# Editing a nanobody against the enamine deaminase RidA

A lone tryptophan marked the site on the enamine deaminase RidA, lying on a strand near a tyrosine-rich helical surface and loops bearing arginines. The binder modelled against this site was a nanobody.

Target sequence: MKILQPPDWAPPRGYANGMMTEMQAGSRLLFVSGQIGWNSQCEFETDDFGLQVAQALRNVVAVLAAGEARPEHIARMTWYVKDKAEYVGAYGAIGEHYRAIIGRHFPAMTAVEVADLVEPRAKVEIEVTAVVPPPR

Starting nanobody: QVQLQESGGGLVQPGGSLRLSCAASGNPVSKALMSWVRQAPGEGREWVSSILPDGGLIFYADSVKGRFTIARDNVKNTLYLLMDSLKSDDTAVYYCARYSIGDFEGDESWGQGTQVTVSS

Predicted structure:
């Protein structure tokens, strides 16, 4: 994947302004549905925002693995958060979780506050698009 | 490189007040997400308050709403935390932290911390 950065723009930190990949014959495009911070049995184990982020990210990785993809294949990531104050307050913790679970891969990213999430206990939902090049 | 130095901690009785300061050198405090984070003995870090860049929105943890006030002085390049109605549960080392919004690379800056002790 190629990072897209306009010349003379300030360098982004922890995200890319854009991502590009050329679609080759045999490339796979993966759509990961929004993942919330519940376990594999769809049960919430915590009401802590940072820990729900960690679980949602692990769920993203698990879905990618089912499609034979890894975190470095992520092109775009969108975060829907219920409470922007919790998101801002958890910056240190979610940064640590992100690096532990995704690694130092910073795709095109968006984070927005929403009025509510469909699941009542969910504090965050993470939607991912990934691209896997053909096997060599 | 940004350097942060906290001051203003001390021993105070319950119901008392303190004003913490975080002097910054380097990049302006007005251009970053600035936070106060505290750590009590034997516990993890707890977020206290943040102020967003420029004319920024202010956020507080529920445990401190109505008692603590975050402010910044762009001329002095200094972040403040005004703490009123202090309780024993507020006893902790208080850190000033600087983040770039959306930055998960782990290049945030921290001060050395200042001790606040609330005891009767």
């Amino acid at each position: 994947m190629k990072i897209l950065q306009p010349p003379d723009w300030a360098p982004p930190r922890g995200y890319a302004n854009g991502m590009m990949t050329e679609m080759q014959a045999g490339s796979r495009l993966l759509f990961v549905s929004g993942q919330i911070g519940w376990n594999s049995q769809c049960e919430f184990e915590t009401d802590d925002f940072g820990l729900q982020v960690a679980q949602a990210l692990r769920n993203v990785v698990a879905v990618l693995a089912a499609g034979e993809a890894r975190p470095e294949h992520i092109a775009r990531m969108t975060w829907y958060v219920k409470d922007k104050a919790e998101y801002v307050g958890a910056y240190g913790a979610i940064g640590e979780h992100y690096r532990a679970i995704i690694g130092r891969h910073f795709p095109a990213m968006t984070a927005v506050e929403v009025a509510d999430l469909v699941e009542p206990r969910a504090k965050v939902e993470i939607e991912v698009t990934a691209v896997v090049p053909p096997p060599r | 490189q940004v350097q942060l130095q906290e001051s203003g901690g001390g021993l105070v009785q319950p119901g008392g007040s303190l004003r913490l300061s975080c002097a910054a050198s380097g990049n302006p405090v007005s251009k970053a997400l600035m936070s106060w984070v505290r750590q009590a003995p034997g516990e993890g870090r707890e977020w206290v308050s943040s102020i967003l860049p420029d004319g920024g929105l202010i956020f507080y943890a529920d445990s401190v709403k109505g008692r603590f006030t975050i402010a910044r002085d762009n001329v002095k390049n200094t972040l403040y935390l005004l703490m009123d109605s202090l309780k024993s549960d507020d006893t902790a080392v208080y850190y000033c932290a600087r983040y770039s919004i959306g930055d998960f690379e782990g290049d945030e800056s921290w001060g050395q911390g200042t001790q606040v002790t609330v005891s009767s």

All structures and outcomes were computed rather than measured, with each effect drawn from a comparison of predicted interfaces. Numbering runs sequentially along each chain and follows no antibody scheme.

At the start, the binder's W47 and F59 lay along the target helix from K84 to G89, and its L33 and Y99 met target Y91. In CDR3, binder F104 reached the tryptophan, target W79, while binder D107 formed a salt bridge with target R13. Each step edited the best nanobody so far, called the reference, and was compared with it.

## Step 1: G to Y at position 106

Changing G to Y at position 106 was predicted to impair binding. This CDR3 glycine had only grazed target R99, and the tyrosine variant could not be placed reliably, leaving no new contacts to interpret. Glycine allows backbone shapes that other residues resist, so the loop may have needed its flexibility or its small size.

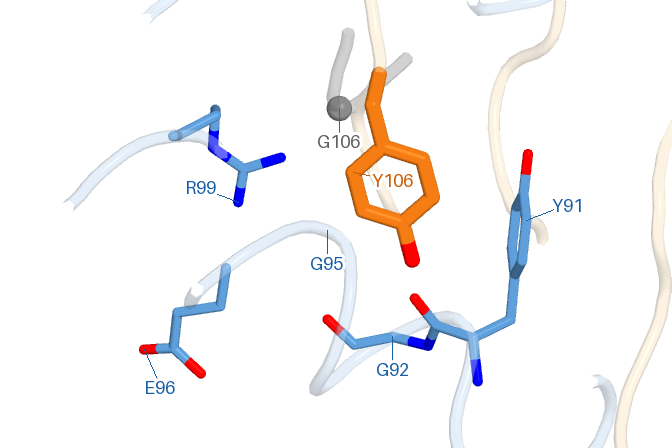
G to Y at position 106, with the old residue in gray, the new one in orange and target residues including G95, E96 and R99 in blue. Each close-up shows one of several predicted models, with close polar atoms joined by dashes; the text follows the consensus of the predictions, so the two can differ.

## Step 2: G to E at position 106

The edit of G to E at position 106 also underperformed in silico. Glutamate could in principle pair with nearby target R99, but the complex had no dependable arrangement. A setback with two such different side chains suggested that losing glycine was itself the cost.

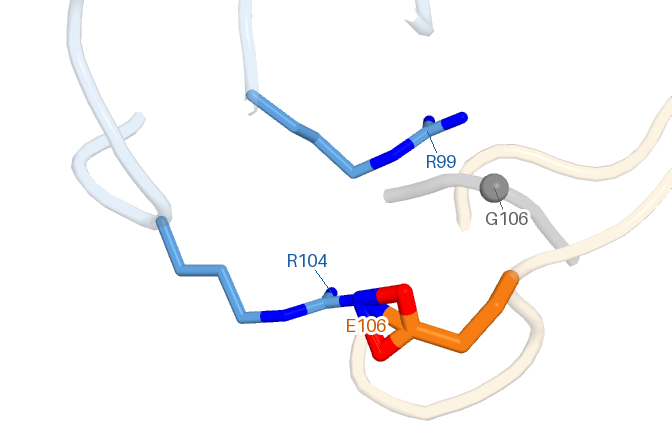
G to E at position 106, shown with target R99 and R104.

## Step 3: S to K at position 100

Changing S to K at position 100 was predicted to be harmless, though no improvement, and serine stayed. Both residues rested against target R13 from CDR3. Lysine brought a positive charge close to that arginine, so any benefit from its longer chain may have been offset by repulsion.

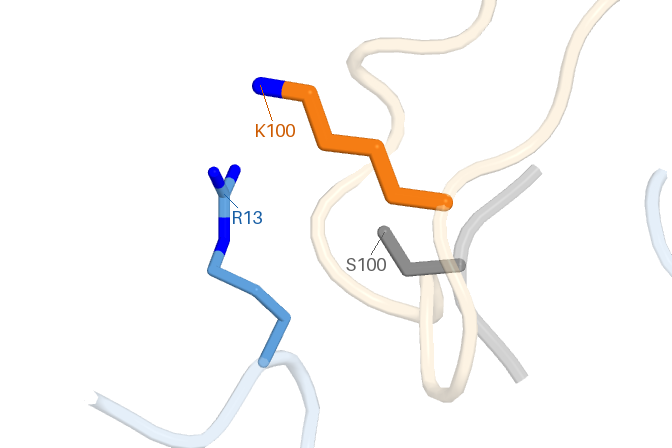
S to K at position 100, shown with target R13.

## Step 4: D to S at position 103 and E to Q at position 105

Together, D to S at position 103 and E to Q at position 105 made a better predicted binder, which became the reference. Binder D103 had only brushed target R13 and G14. Serine settled against R13, with a hydrogen bond between their backbones, and made a backbone hydrogen bond to target Y91. Binder Q105 kept the glutamate's backbone bond to target R104 and its contact with target F106, and added target G14.

The neutral residues probably let CDR3 fit more closely against the target loop, although neither edit could be credited separately.

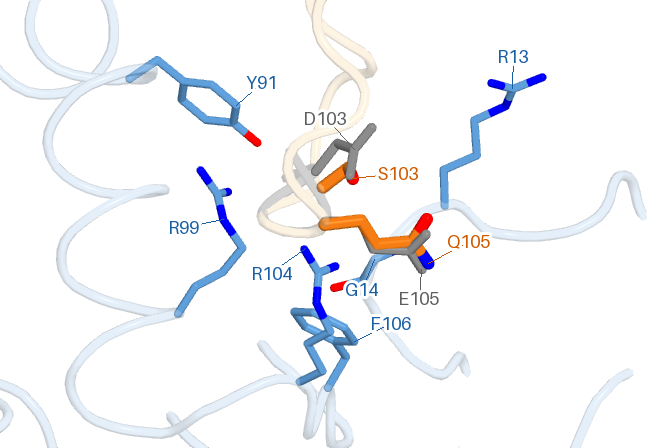
D to S at position 103 and E to Q at position 105, with target R13, G14, Y91, R104 and F106.

## Step 5: Y to H at position 99 and G to E at position 106

The variant combining Y to H at position 99 with G to E at position 106 was predicted to bind far more weakly. Binder Y99, in CDR3, had covered target Y91 and G92, while G106 had skimmed target R99. No trustworthy pose emerged afterward. Since the glutamate had already been unfavorable alone, the histidine's share was unclear.

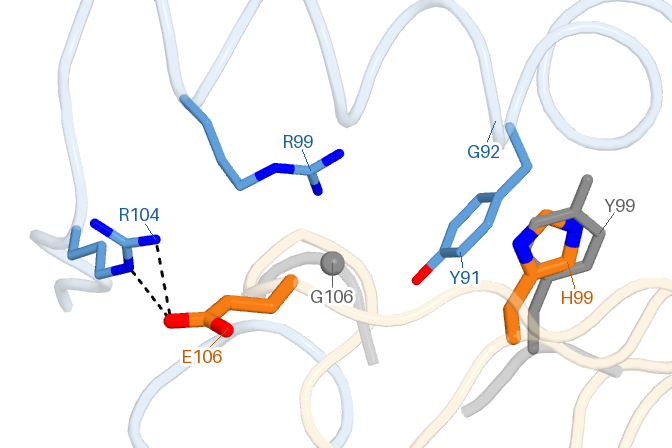
Y to H at position 99 and G to E at position 106, with target Y91, G92, R99 and R104.

## Step 6: S to Y at position 103 and F to H at position 104

Pairing S to Y at position 103 with F to H at position 104 was predicted to be harmful. Binder F104 had filled a largely hydrophobic pocket formed by target W79, Y91, I94, G95, Y98, F106 and M109. The variant's placement was uncertain. Polar histidine may have suited that pocket poorly, or tyrosine may have crowded the serine's place beside target R13.

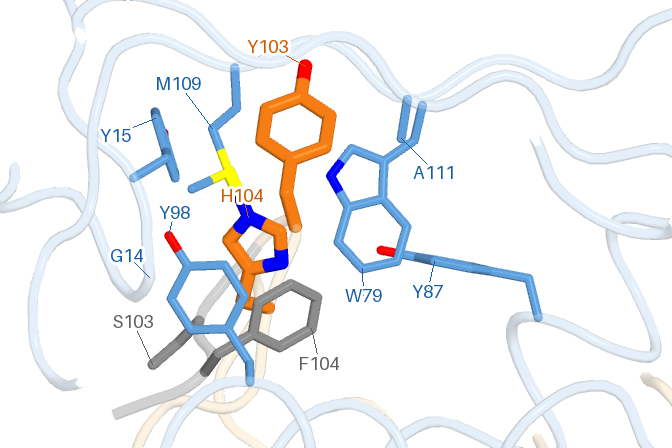
S to Y at position 103 and F to H at position 104, with target G14, Y15, W79, Y98 and M109.

## Step 7: Q to S at position 105

Predicted binding was essentially unchanged by Q to S at position 105, so glutamine remained. Serine lost the contact with target G14 but kept target F106 and the backbone bond to target R104. Binder S103 also gained a hydrogen bond to the backbone of target R13. Position 105 seemed to contribute largely through its main chain.

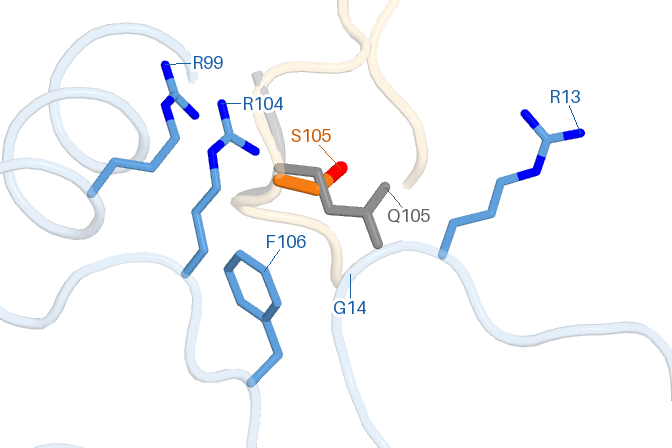
Q to S at position 105, shown with target R13, G14, R104 and F106.

## Step 8: S to T at position 50 and L to I at position 52

A much poorer predicted binder resulted from S to T at position 50 with L to I at position 52. Both original CDR2 residues had made only glancing contact with target V88, and the variant found no reliable pose. Those contacts did not explain so large a loss. Threonine and isoleucine both branch next to the backbone, which might have disturbed the nanobody's own packing.

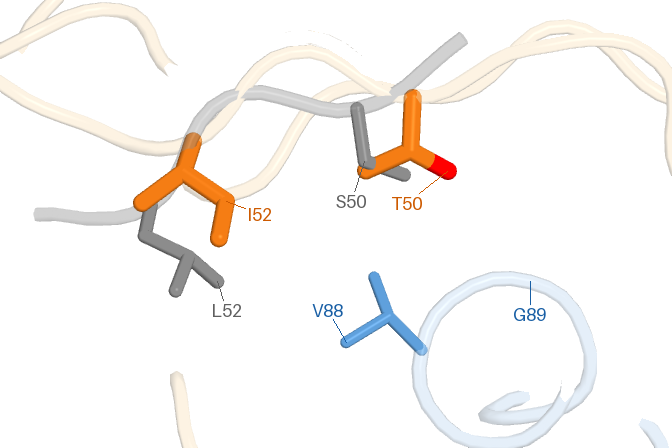
S to T at position 50 and L to I at position 52, with target V88 and G89.

## Step 9: S to L at position 103

On its own, S to L at position 103 was predicted to impair binding severely. Serine had sat against target R13, with backbone hydrogen bonds to it and to target Y91, whereas the leucine variant could not be positioned with confidence. A bulky hydrophobic side chain plausibly prevented the close approach those bonds required.

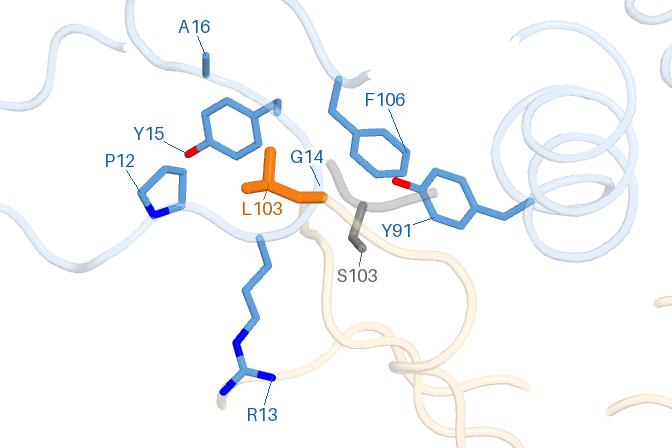
S to L at position 103, laid onto the earlier design's pose, with target R13, G14, Y15 and Y91.

## Step 10: L to I at position 52 and F to M at position 104

With L to I at position 52 and F to M at position 104, the design underperformed in silico. Position 52 remained at the fringe of target V88. Methionine kept target W79, Y98 and F106 and the backbone bond to target R99, but lost target Y91, I94, G95 and M109. Binder S103 also lost its backbone bond to Y91. Incomplete filling of the pocket was a likely cause, though the isoleucine could have contributed.

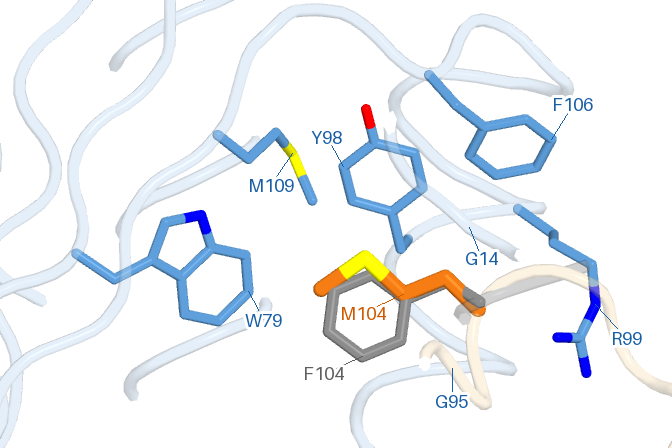
F to M at position 104, shown with target W79, Y98, F106 and M109.

## Step 11: S to K at position 100

Applied to the current reference, S to K at position 100 was again predicted to be neutral and was not kept. This time lysine gave up the serine's contact with target R13 and merely brushed target Y91. The position appeared to have room for a long side chain without profiting from it.

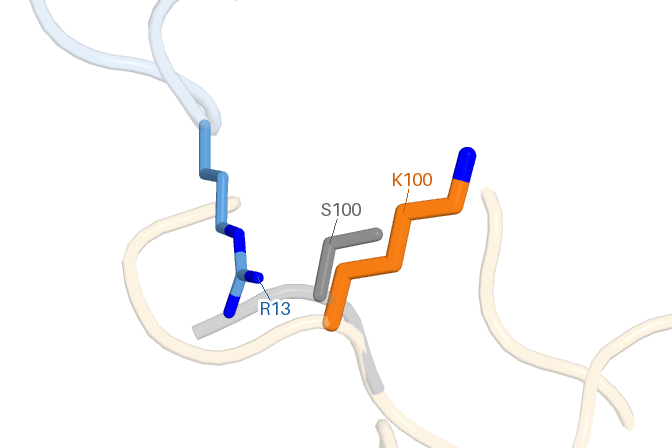
S to K at position 100, drawn with target R13.

## Step 12: L to G at position 33

Changing L to G at position 33 was predicted to be very harmful. In the reference, this CDR1 leucine touched target V88 only lightly, yet without it no convincing complex formed. That contact hardly accounted for the outcome. Leucine may have supported the neighboring loops, whereas glycine would leave a gap and loosen the backbone.

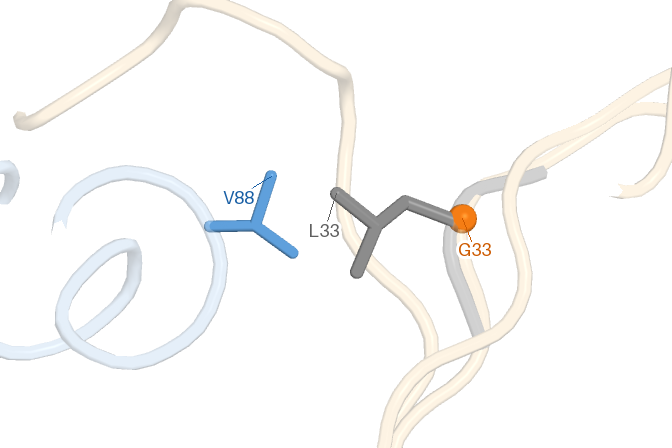
L to G at position 33, laid onto the earlier design's pose, with target V88.

## Step 13: I to L at position 101

The variant with I to L at position 101 outperformed the reference in silico and replaced it. Isoleucine, in CDR3, had skimmed target R13, Y15 and Y91, while leucine packed against Y91. The two have the same size, so moving the branch farther from the backbone presumably gave a better fit to the aromatic ring.

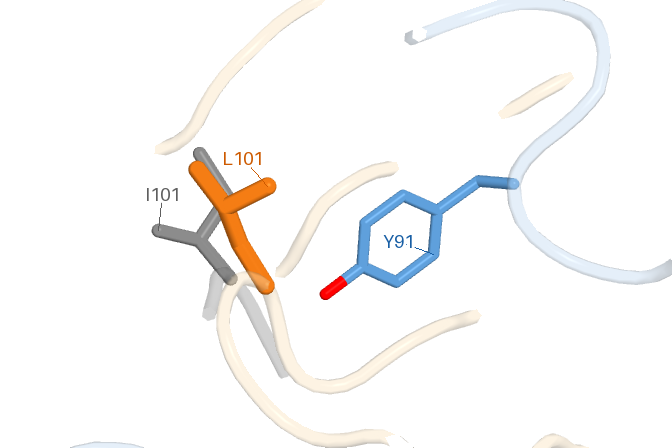
I to L at position 101, shown with target Y91.

## Step 14: G to E at position 106

In this new background, G to E at position 106 gave a poorer predicted binder. Where glycine had scarcely reached target R99, glutamate lay against target R99 and R104 and formed a salt bridge with the latter. However, the backbone hydrogen bond of binder Q105 moved from R104 to R99. The salt bridge apparently could not repay a shift in the loop, and glycine stayed.

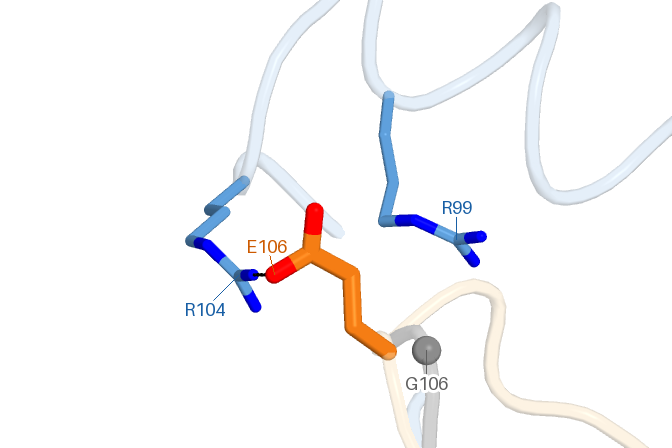
G to E at position 106, drawn with target R99 and R104.

## Step 15: S to N at position 100

The edit of S to N at position 100 was predicted to improve binding and was carried forward. In the reference, serine now had just a faint contact with target Y91, whereas asparagine rested against target R13. Its amide may have offered extra reach toward the arginine without the like charge of lysine.

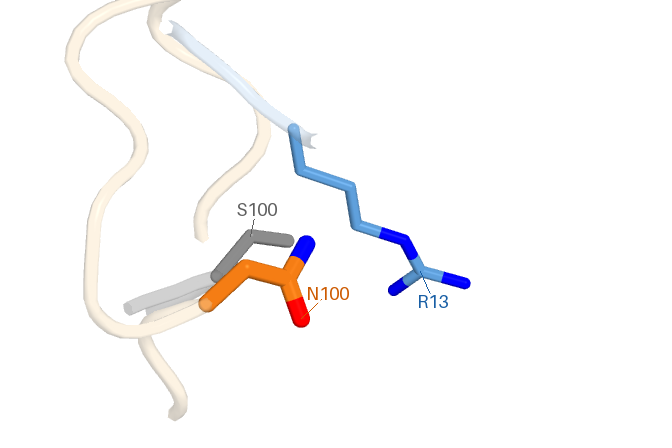
S to N at position 100, shown with target R13.

## Step 16: Y to L at position 99 and N to D at position 100

Combining Y to L at position 99 with N to D at position 100 was predicted to weaken binding greatly. Aspartate turned the contact with target R13 into a salt bridge, but leucine barely reached target Y91 and G92, which tyrosine had covered. Binder G102 and S103 lost their backbone bonds to Y91, and binder F104 lost its contact with it.

New contacts appeared, from binder L101, S103 and Q105 to target Y15, R99 and G14 respectively. The looser hold on Y91 probably outweighed these gains, though the two edits were not separated.

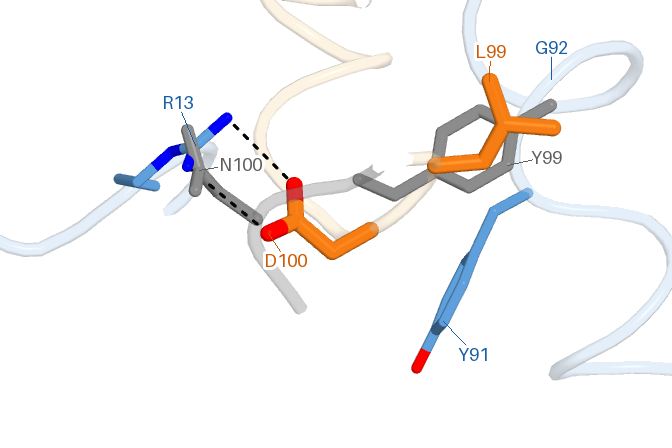
Y to L at position 99 and N to D at position 100, with target R13, Y91 and G92.

## Step 17: Y to Q at position 99

Alone, Y to Q at position 99 underperformed by a wide margin in silico. Glutamine still met target Y91 but no longer covered target G92. A helical glycine leaves a flat patch that a broad ring can lie on, which may explain why every variant lacking this tyrosine fared badly.

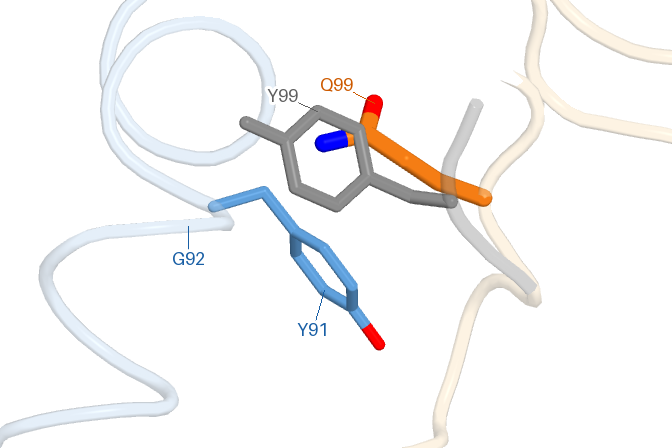
Y to Q at position 99, shown with target Y91 and G92.

## Step 18: L to D at position 57

After L to D at position 57, the nanobody was predicted to bind more tightly and became the reference. The CDR2 leucine had hardly touched target K84, while aspartate formed a salt bridge with it. An acidic group likely suited this charged part of the helix better than a hydrophobic one.

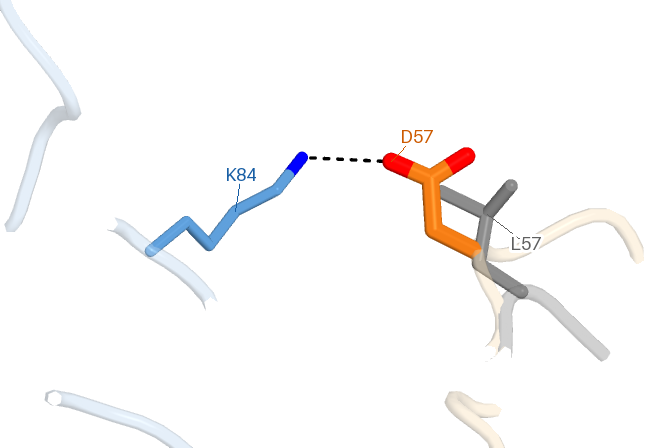
L to D at position 57, shown with target K84.

## The best design and what the predictions favored

The design from step 18 was the best overall, a far better predicted binder than the start, with a confidently modelled interface. It carried L to D at position 57, S to N at position 100, I to L at position 101, D to S at position 103 and E to Q at position 105.

Final nanobody: QVQLQESGGGLVQPGGSLRLSCAASGNPVSKALMSWVRQAPGEGREWVSSILPDGGDIFYADSVKGRFTIARDNVKNTLYLLMDSLKSDDTAVYYCARYNLGSFQGDESWGQGTQVTVSS

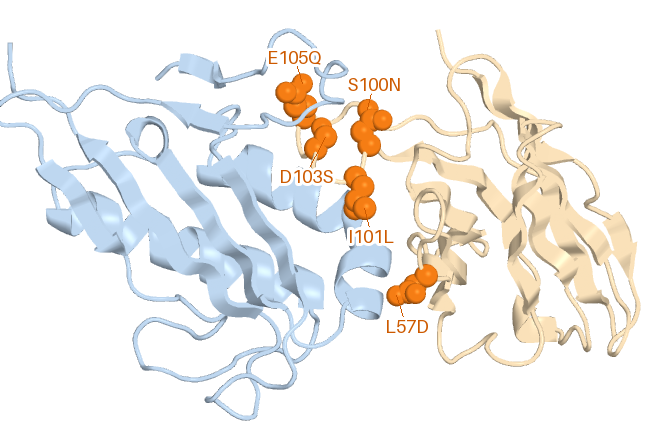
The whole final complex, with the target in pale blue, the binder in pale orange and side chains that differ from the start as orange spheres.

The predictions favored an interface carried by CDR3, with binder Y99 covering target Y91 and G92 and binder F104 filling the pocket at target W79. Around these rings, they favored leucine at 101 against target Y91, a neutral amide at 100 beside target R13, and a small polar residue at 103. Position 105 accepted glutamine or serine. In CDR2, binder F59 lay along the helix, and an acid at 57 complemented target K84.

They disfavored replacing either CDR3 ring, adding bulk at 103, giving up glycine at 106, removing the leucine side chain at 33, or branching 50 and 52 together near the backbone. New salt bridges did not compensate when the backbone hydrogen bonds of CDR3 were displaced.